The target is the Flp pilus assembly protein TadD from Sphingomonas pseudosanguinis.

Target sequence: MIRLEKDWPRMLAICTRAQEDAGIAEPGIKSVQQGAALRCQGYALIELHRYDEAEARYRAALALDPKDAKAQNELRYISEQRAKAKEGSPTS

Starting minibinder: MRAEEIAEKIYEVIKEYSPDSEEAREAFKLLKTGLRQIEEALRKGKIDKEDLYFYLFNILEDVLEKGGIILPRLRPELSDLFWDLVRELEEQQ

In silico complex, binder last:
Amino acid sequence: MIRLEKDWPRMLAICTRAQEDAGIAEPGIKSVQQGAALRCQGYALIELHRYDEAEARYRAALALDPKDAKAQNELRYISEQRAKAKEGSPTS
Amino acid sequence: MRAEEIAEKIYEVIKEYSPDSEEAREAFKLLKTGLRQIEEALRKGKIDKEDLYFYLFNILEDVLEKGGIILPRLRPELSDLFWDLVRELEEQQ
Repeated sequence: MIRLEKDWPRMLAICTRAQEDAGIAEPGIKSVQQGAALRCQGYALIELHRYDEAEARYRAALALDPKDAKAQNELRYISEQRAKAKEGSPTS
Repeated sequence: MRAEEIAEKIYEVIKEYSPDSEEAREAFKLLKTGLRQIEEALRKGKIDKEDLYFYLFNILEDVLEKGGIILPRLRPELSDLFWDLVRELEEQQ
């Protein structure tokens, strides 16, 4: 049985579109849907090791809801990964 | 693999990492309810297949939170099952 590879770029693209779609919703619903879409984008970006972009997504989610614990936890994770990357930076 | 079988495998992961069996059971209940709702929405054309990634991710976020599990600590096993679930649901409709 063959398991298909994970398509994080496709996930990122779909969740970016979800954020854009949420932008035309009613204000109360807009904030919740935008926050969820931003976290989805950030997750895919982390999987792609695009940490600067992921940070921006989670910080935008916190701007919408400062109590977004999921976004707070992911920012802490990104900080930890950056620290590891600086010490163990891959060279060719 | 059917969505129910994949959900049961997700439940096994939840049980392994959840600090409490009651939370794990509630998380599994939430997962089953969410999957049923997604399947119905797909069947009725209320959501597109393209939107599955977003809706499934949101459900899994809520399920893990209900089970006391913090992403991305379970990323390898869970991401495999997440993608299995996406592809199974795409195949159904």

All structures and binding effects described here are computed predictions, and none has been measured.

Q: The first mutant has tyrosine in place of Asp51, a binder loop residue salt-bridged to target Arg17, and phenylalanine in place of Trp83, which lies in helix 4 against target Lys6, Asp7, Trp8 and Met11. How does it fare?

A: It outperforms the starting design in silico and becomes the baseline, keeping both replacements. Tyr51 rests against target Ile14, Arg17 and Ala18 and hydrogen-bonds to Asp21, while Phe83 retains Asp7 and Trp8. The tyrosine's broader contact may outweigh the lost salt bridge, but either replacement could be responsible.

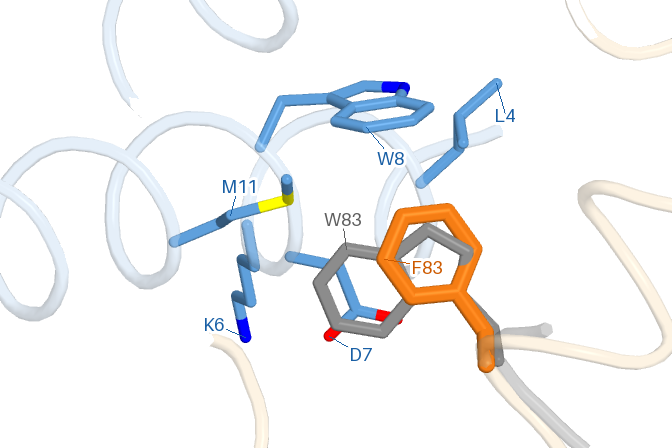
Phenylalanine (orange) in place of Trp83 (gray), with target Leu4, Lys6, Asp7, Trp8 and Met11 in blue. Dashes in these pictures mark polar contacts in a single prediction; the text follows the consensus of the predictions, so the two can differ.

Q: Binder Phe83 now touches target Asp7 and Trp8. What does histidine do in its place?

A: It is predicted to be strongly deleterious, and the baseline stands. No reliable binding arrangement emerges. Histidine is aromatic but much more polar, which suggests that this site needs a nonpolar surface more than a ring.

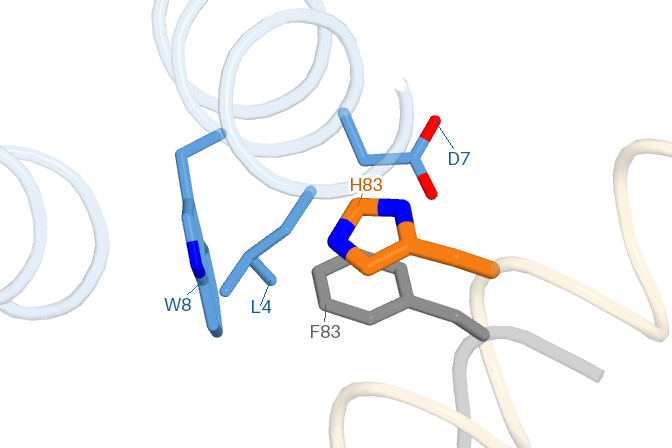
Histidine in place of Phe83, overlaid on the baseline pose near target Leu4, Asp7 and Trp8.

Q: In binder helix 3, Phe57 lies against target Met11, Arg39, Cys40 and Tyr43, while the loop residue Ile70 touches target Asn73. What about leucine in place of Phe57 with valine in place of Ile70?

A: The pair is expected to reduce affinity and is not kept. Leu57 holds on to Met11, Cys40 and Tyr43 but loses Arg39, and Val70 makes no lasting contact. Both side chains shrink, so looser packing is a plausible cause.

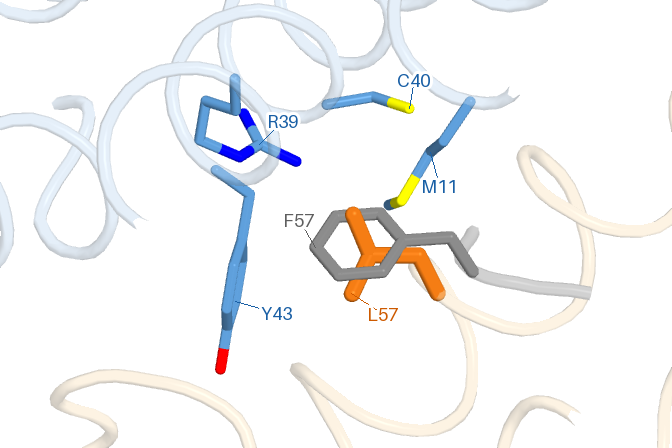
Leucine in place of Phe57, with target Met11, Arg39, Cys40 and Tyr43.

Q: And leucine in place of Phe57 alone, facing those same target residues?

A: This mutant underperforms the baseline by a wide margin in silico, even though binder Asp62 gains a salt bridge to target Lys70. Leu57 again touches Met11, Cys40 and Tyr43, but probably fills the space less well than a broad, flat ring. The contacts do not explain why it does worse alone than with Val70.

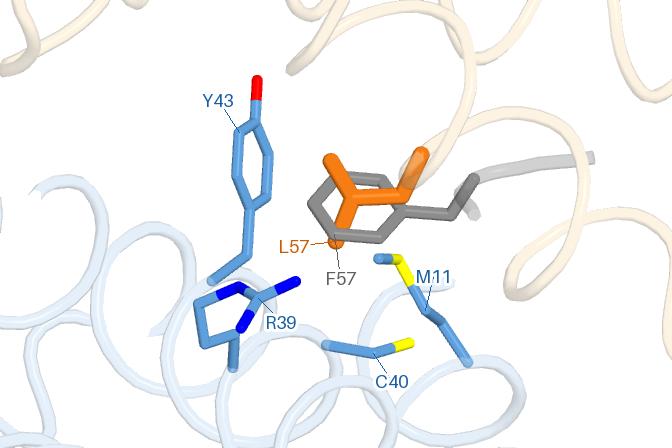
The single replacement of Phe57 by leucine, beside target Met11, Arg39, Cys40 and Tyr43.

Q: Binder Arg73, in helix 4, hydrogen-bonds to target Tyr43, leans on it and on Ile46 and Tyr77, and pairs with Glu47. What follows from valine in place of Arg73, plus lysine in place of Phe83 beside target Asp7 and Trp8?

A: Predicted affinity falls sharply, leaving the baseline unchanged. The mutant has no dependable pose. Valine cannot supply arginine's polar bonds, and lysine brings charge to a site where histidine was poorly tolerated, so either could be the cause.

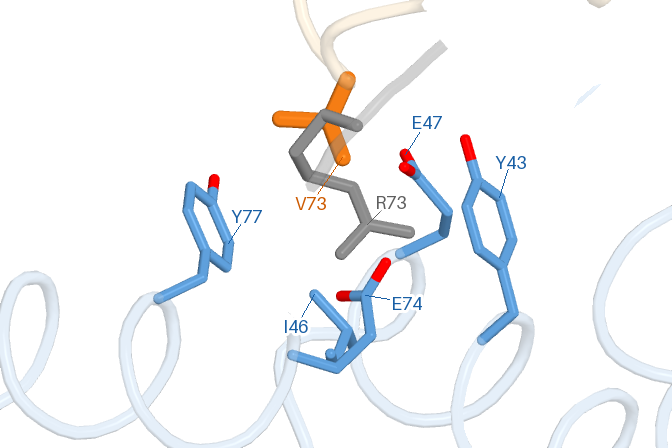
Valine in place of Arg73, overlaid on the baseline pose near target Tyr43, Ile46, Glu47, Glu74 and Tyr77.

Q: Binder Tyr53, in helix 3, hydrogen-bonds to target Asp7 and covers Arg10, Met11 and Ile14. How does methionine in its place do, alongside isoleucine in place of Arg73, the partner of target Tyr43 and Glu47?

A: The combination is predicted to be highly deleterious and is set aside. Again the binder cannot be placed with confidence. Losing Arg73 is common to this mutant and the previous one, but each carries another replacement, so its role remains uncertain.

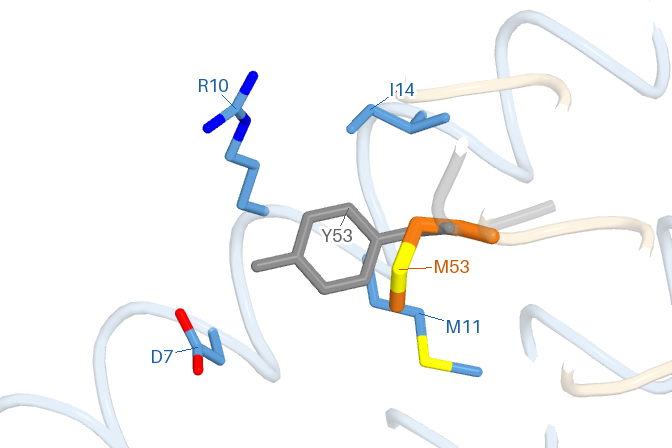
Methionine in place of Tyr53, overlaid on the baseline pose near target Asp7, Arg10, Met11 and Ile14.

Q: What about isoleucine in place of Tyr53 alone, at that patch of target Asp7, Arg10, Met11 and Ile14?

A: It is expected to enhance affinity, and Ile53 joins Tyr51 and Phe83 in the new baseline. The isoleucine touches Arg10 and Met11, giving up the hydrogen bond. Elsewhere, binder Glu50 reaches target Ile14, Pro72 reaches target Glu74, and Phe83 takes over from binder Phe82 against Met11. A compact hydrophobic side chain may let its neighbours settle more snugly.

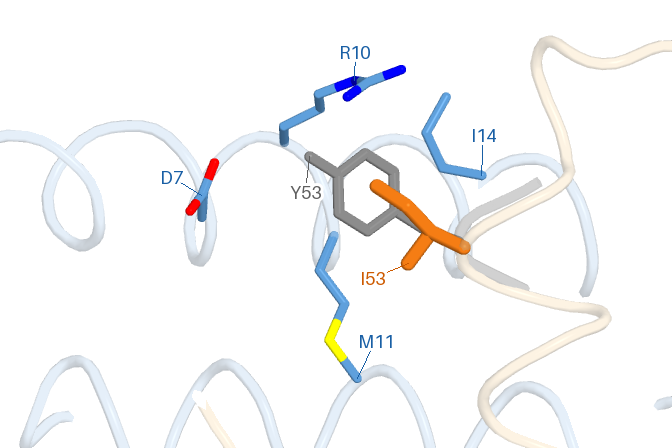
Isoleucine in place of Tyr53, with target Asp7, Arg10, Met11 and Ile14.

Q: The binder's loop residue Glu50 touches target Ile14 and forms a salt bridge with Arg17. What does glutamine in its place do?

A: The replacement is predicted to be neutral, so Glu50 stays. Gln50 hydrogen-bonds to Arg17, binder Ile53 picks up Ile14, and binder Phe54 loses target Cys40. An uncharged polar partner appears to serve Arg17 about equally well.

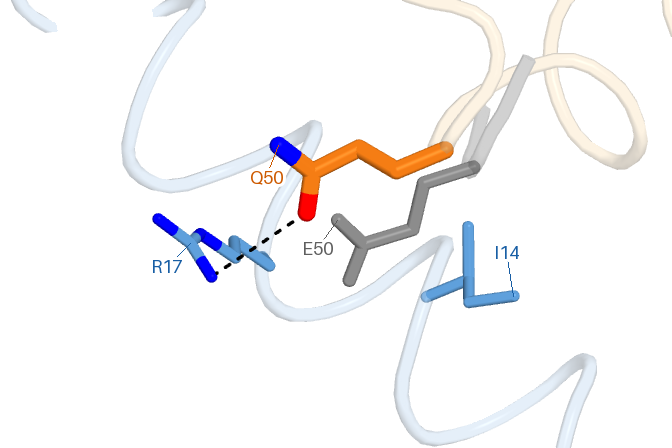
Glutamine in place of Glu50, with target Ile14 and Arg17.

Q: Asn58, in binder helix 3, only grazes target Ala36. What happens with aspartate in its place?

A: The mutant matches the baseline in silico and is not adopted. Asp58 brushes Ala36 and Arg39 without forming a salt bridge, probably too peripheral to matter. Farther off, binder Arg73 takes over from Arg75 against target Tyr43 and Ile46 and pairs with Glu47, while binder Pro72 loses Glu74.

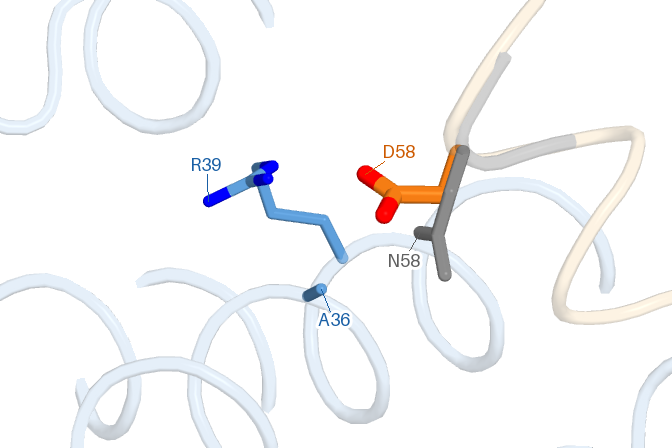
Aspartate in place of Asn58, with target Ala36 and Arg39.

Q: In this baseline, binder Phe83 contacts target Leu4, Asp7, Trp8 and Met11. How does leucine do in its place?

A: Little change in affinity is expected, and Phe83 remains. Leu83 touches only Asp7 and Trp8, while binder Ser79 gains hydrogen bonds to target Tyr43 and Glu47, and Ile53 shifts from target Arg10 to Ile14. Set beside histidine, this suggests that hydrophobicity counts for more here than aromaticity.

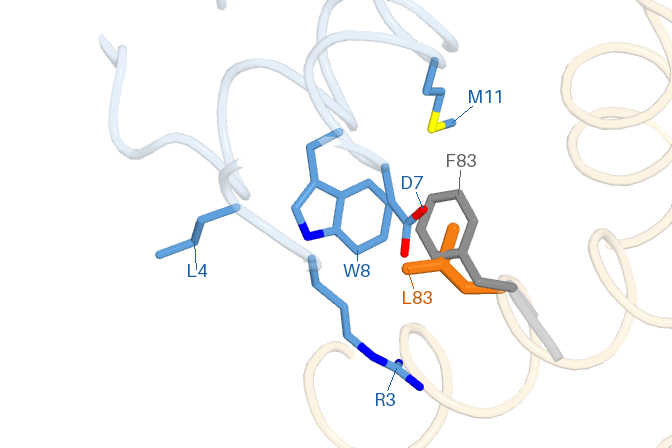
Leucine in place of Phe83, with target Arg3, Leu4, Asp7, Trp8 and Met11.

Q: Arg87, in binder helix 4, pairs with target Asp7 but also lies against the like-charged Arg3. What is the effect of alanine in its place?

A: The predicted effect is neutral, and the baseline holds. Ala87 has no persistent contact, and binder Phe54 loses target Cys40. Removing an attraction and a repulsion together may roughly balance out.

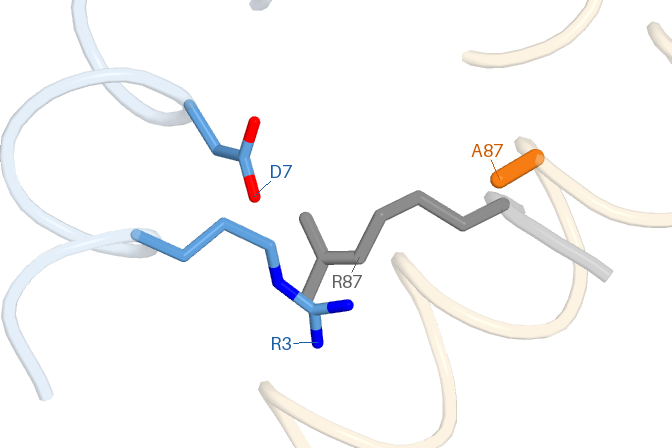
Alanine in place of Arg87, with target Arg3 and Asp7.

Q: Ser79, also in binder helix 4, rests on target Trp8. What does lysine in its place bring?

A: It performs on a par with the baseline in silico and is not carried forward. Lys79 keeps Trp8 and adds a salt bridge to target Glu47. That gain may be offset elsewhere, as binder Glu50, Phe54 and Arg75 lose their packing against target Ile14, Cys40 and Tyr43, respectively.

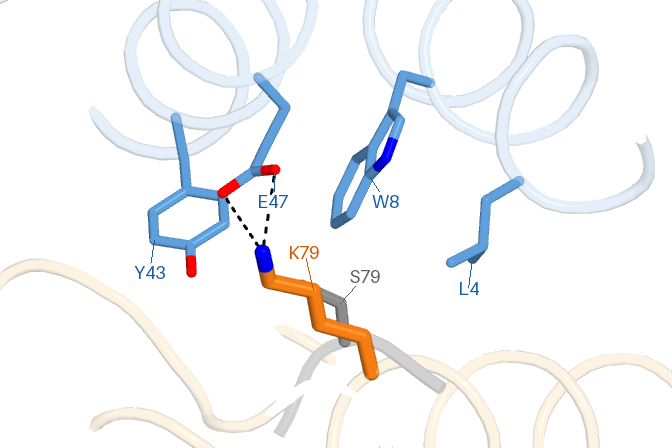
Lysine in place of Ser79, with target Leu4, Trp8, Tyr43 and Glu47.

Q: Tyr55, in binder helix 3, has no regular contact with the target. What about proline in its place, together with asparagine in place of Ser79 next to target Trp8?

A: The pair is predicted to be neutral, and neither is kept. Pro55 also stays clear of the target, while Asn79 keeps Trp8 and hydrogen-bonds to Tyr43 and Glu47. Binder Glu50 loses target Ile14 and Arg17, Tyr51 loses Ala18, and Ile53 gains Ile14. Gains and losses may cancel, though proline usually strains a helix and this result says little about folding stability.

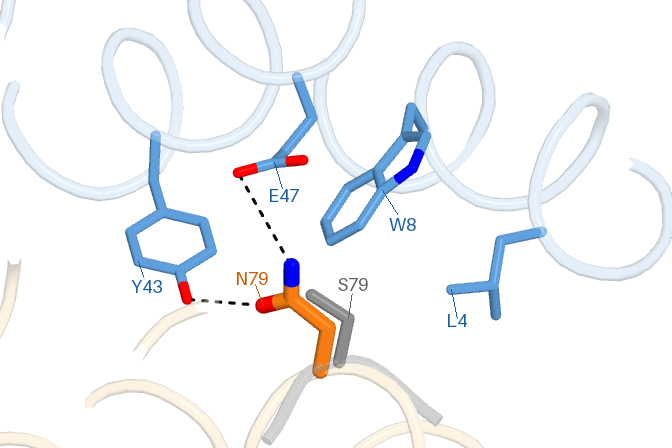
Asparagine in place of Ser79, with target Leu4, Trp8, Tyr43 and Glu47.

Q: Phe54, in binder helix 3, sits among target Cys15, Ala18, Ala36, Ala37 and Cys40. How does isoleucine fare in its place?

A: The mutant underperforms in silico, so the baseline keeps Phe54. Ile54 retains Cys15, Ala18 and Ala37 but misses Ala36 and Cys40, and binder Glu50 slips off target Ile14. These small target side chains probably form a hollow that takes a larger group to fill.

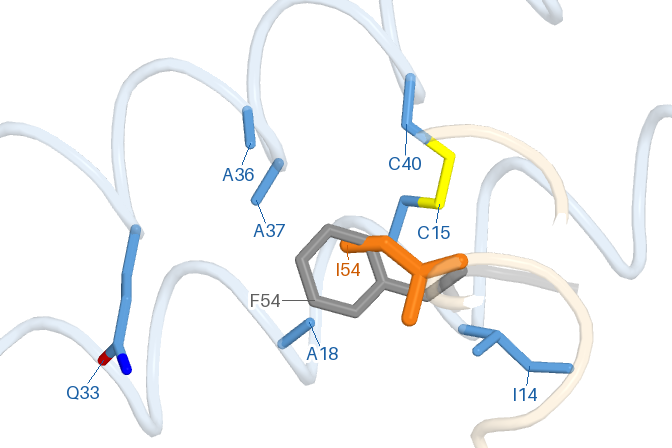
Isoleucine in place of Phe54, with target Ile14, Cys15, Ala18, Gln33, Ala36, Ala37 and Cys40.

Q: Pro72, early in binder helix 4, touches target Glu74 and Tyr77. What does alanine in its place do?

A: Affinity is expected to stay about the same, and so does the baseline. Ala72 keeps only Tyr77. Binder Tyr51 and Phe83 lose target Ala18 and Met11, respectively, and binder Asp84 loses its salt bridge to Arg3. The proline ring itself seems dispensable.

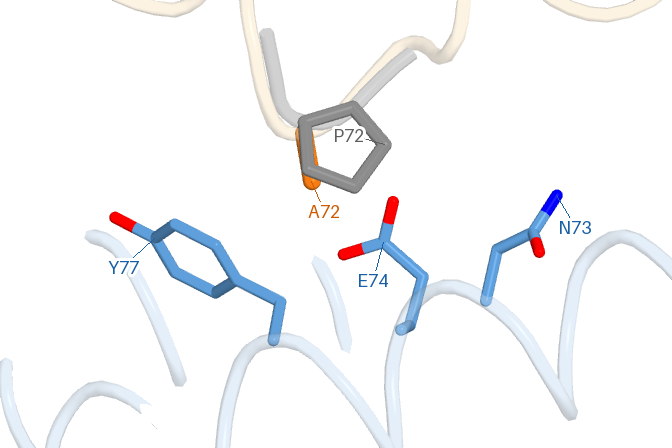
Alanine in place of Pro72, with target Asn73, Glu74 and Tyr77.

Q: What about arginine in place of binder Phe83, amid target Leu4, Asp7, Trp8 and Met11?

A: A large loss of affinity is predicted, and the replacement is dropped. No trustworthy pose is found. Although Asp7 offers an opposite charge, the surroundings are largely nonpolar and probably disfavor a charged group, in keeping with the histidine and lysine mutants.

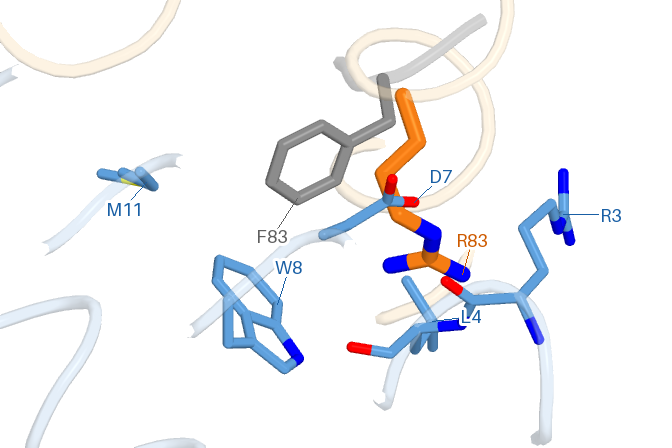
Arginine in place of Phe83, overlaid on the baseline pose near target Arg3, Leu4, Asp7, Trp8 and Met11.

Q: Binder Phe57 currently lies against target Met11, Cys40 and Tyr43. What happens with threonine in its place?

A: This is predicted to be severely deleterious, so Phe57 stays. The complex has no well-defined arrangement. Threonine is smaller and more polar than even leucine, and likely leaves this hydrophobic patch unfilled.

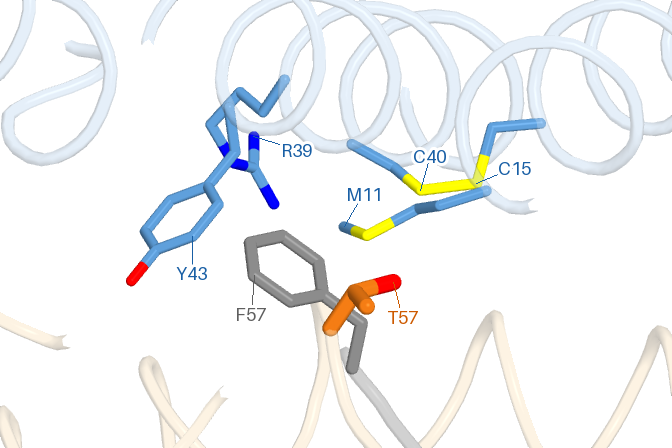
Threonine in place of Phe57, overlaid on the baseline pose near target Met11, Cys15, Arg39, Cys40 and Tyr43.

Q: Glu61, in binder helix 3, pairs with target Arg39 and touches Lys70. Arg75, in helix 4, lies along target Tyr43, Ile46 and Tyr77 and pairs with Glu47 and Glu74. What follows from leucine in place of Glu61 and tyrosine in place of Arg75?

A: The mutant falls far short of the baseline in silico and is discarded. The binder adopts a different pose, in which neither new residue stays in touch with the target. The lost salt bridges may have helped orient it, but the two replacements cannot be judged separately.

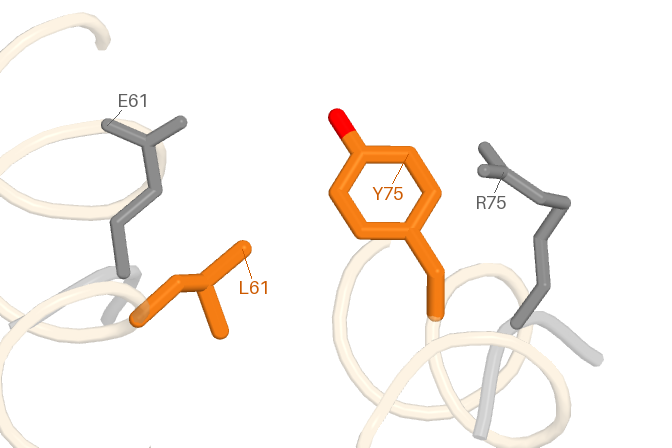
Tyrosine in place of Arg75 and leucine in place of Glu61, with the baseline binder overlaid on the mutant's pose and no target residue near enough to draw.

The best design overall is the last baseline, which carries Tyr51, Ile53 and Phe83 and outperforms the start in silico, with a confidently modelled interface.

Final sequence: MRAEEIAEKIYEVIKEYSPDSEEAREAFKLLKTGLRQIEEALRKGKIDKEYLIFYLFNILEDVLEKGGIILPRLRPELSDLFFDLVRELEEQQ

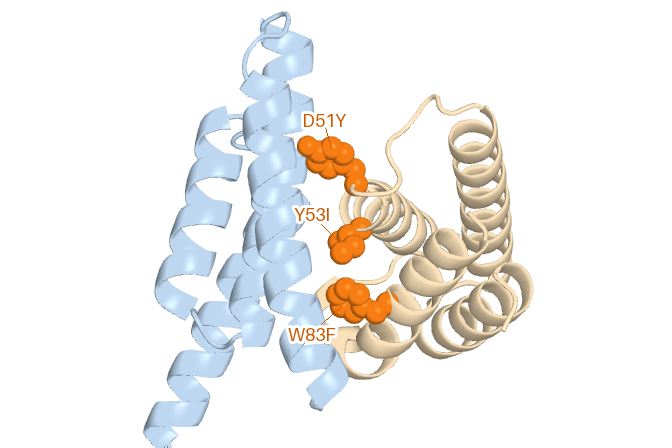
The whole final complex, with the target pale blue, the binder pale orange and the side chains that differ from the start as orange spheres.

Against this target, the predictions favor a hydrophobic core built on binder positions 54, 57 and 83. Phenylalanine is preferred at 54, in the hollow around target Cys15, Ala37 and Cys40, and at 57, against Met11, Cys40 and Tyr43. Position 83, beside target Trp8, accepts phenylalanine or leucine. Isoleucine does better than tyrosine at 53, over target Arg10 and Met11. Tyrosine at 51, reaching target Ile14 and Asp21, belongs to the favored design but was introduced only together with Phe83.

Around that core, the predictions support keeping binder Glu61 opposite target Arg39, and Arg73 and Arg75 near target Glu47, although this evidence comes only from double mutants. Binder positions 50, 58, 72, 79 and 87 tolerate the replacements tried, and extra polar bonds there bring no predicted gain. The changes they disfavor most clearly are smaller side chains at 54 or 57 and polar or positively charged ones at 83.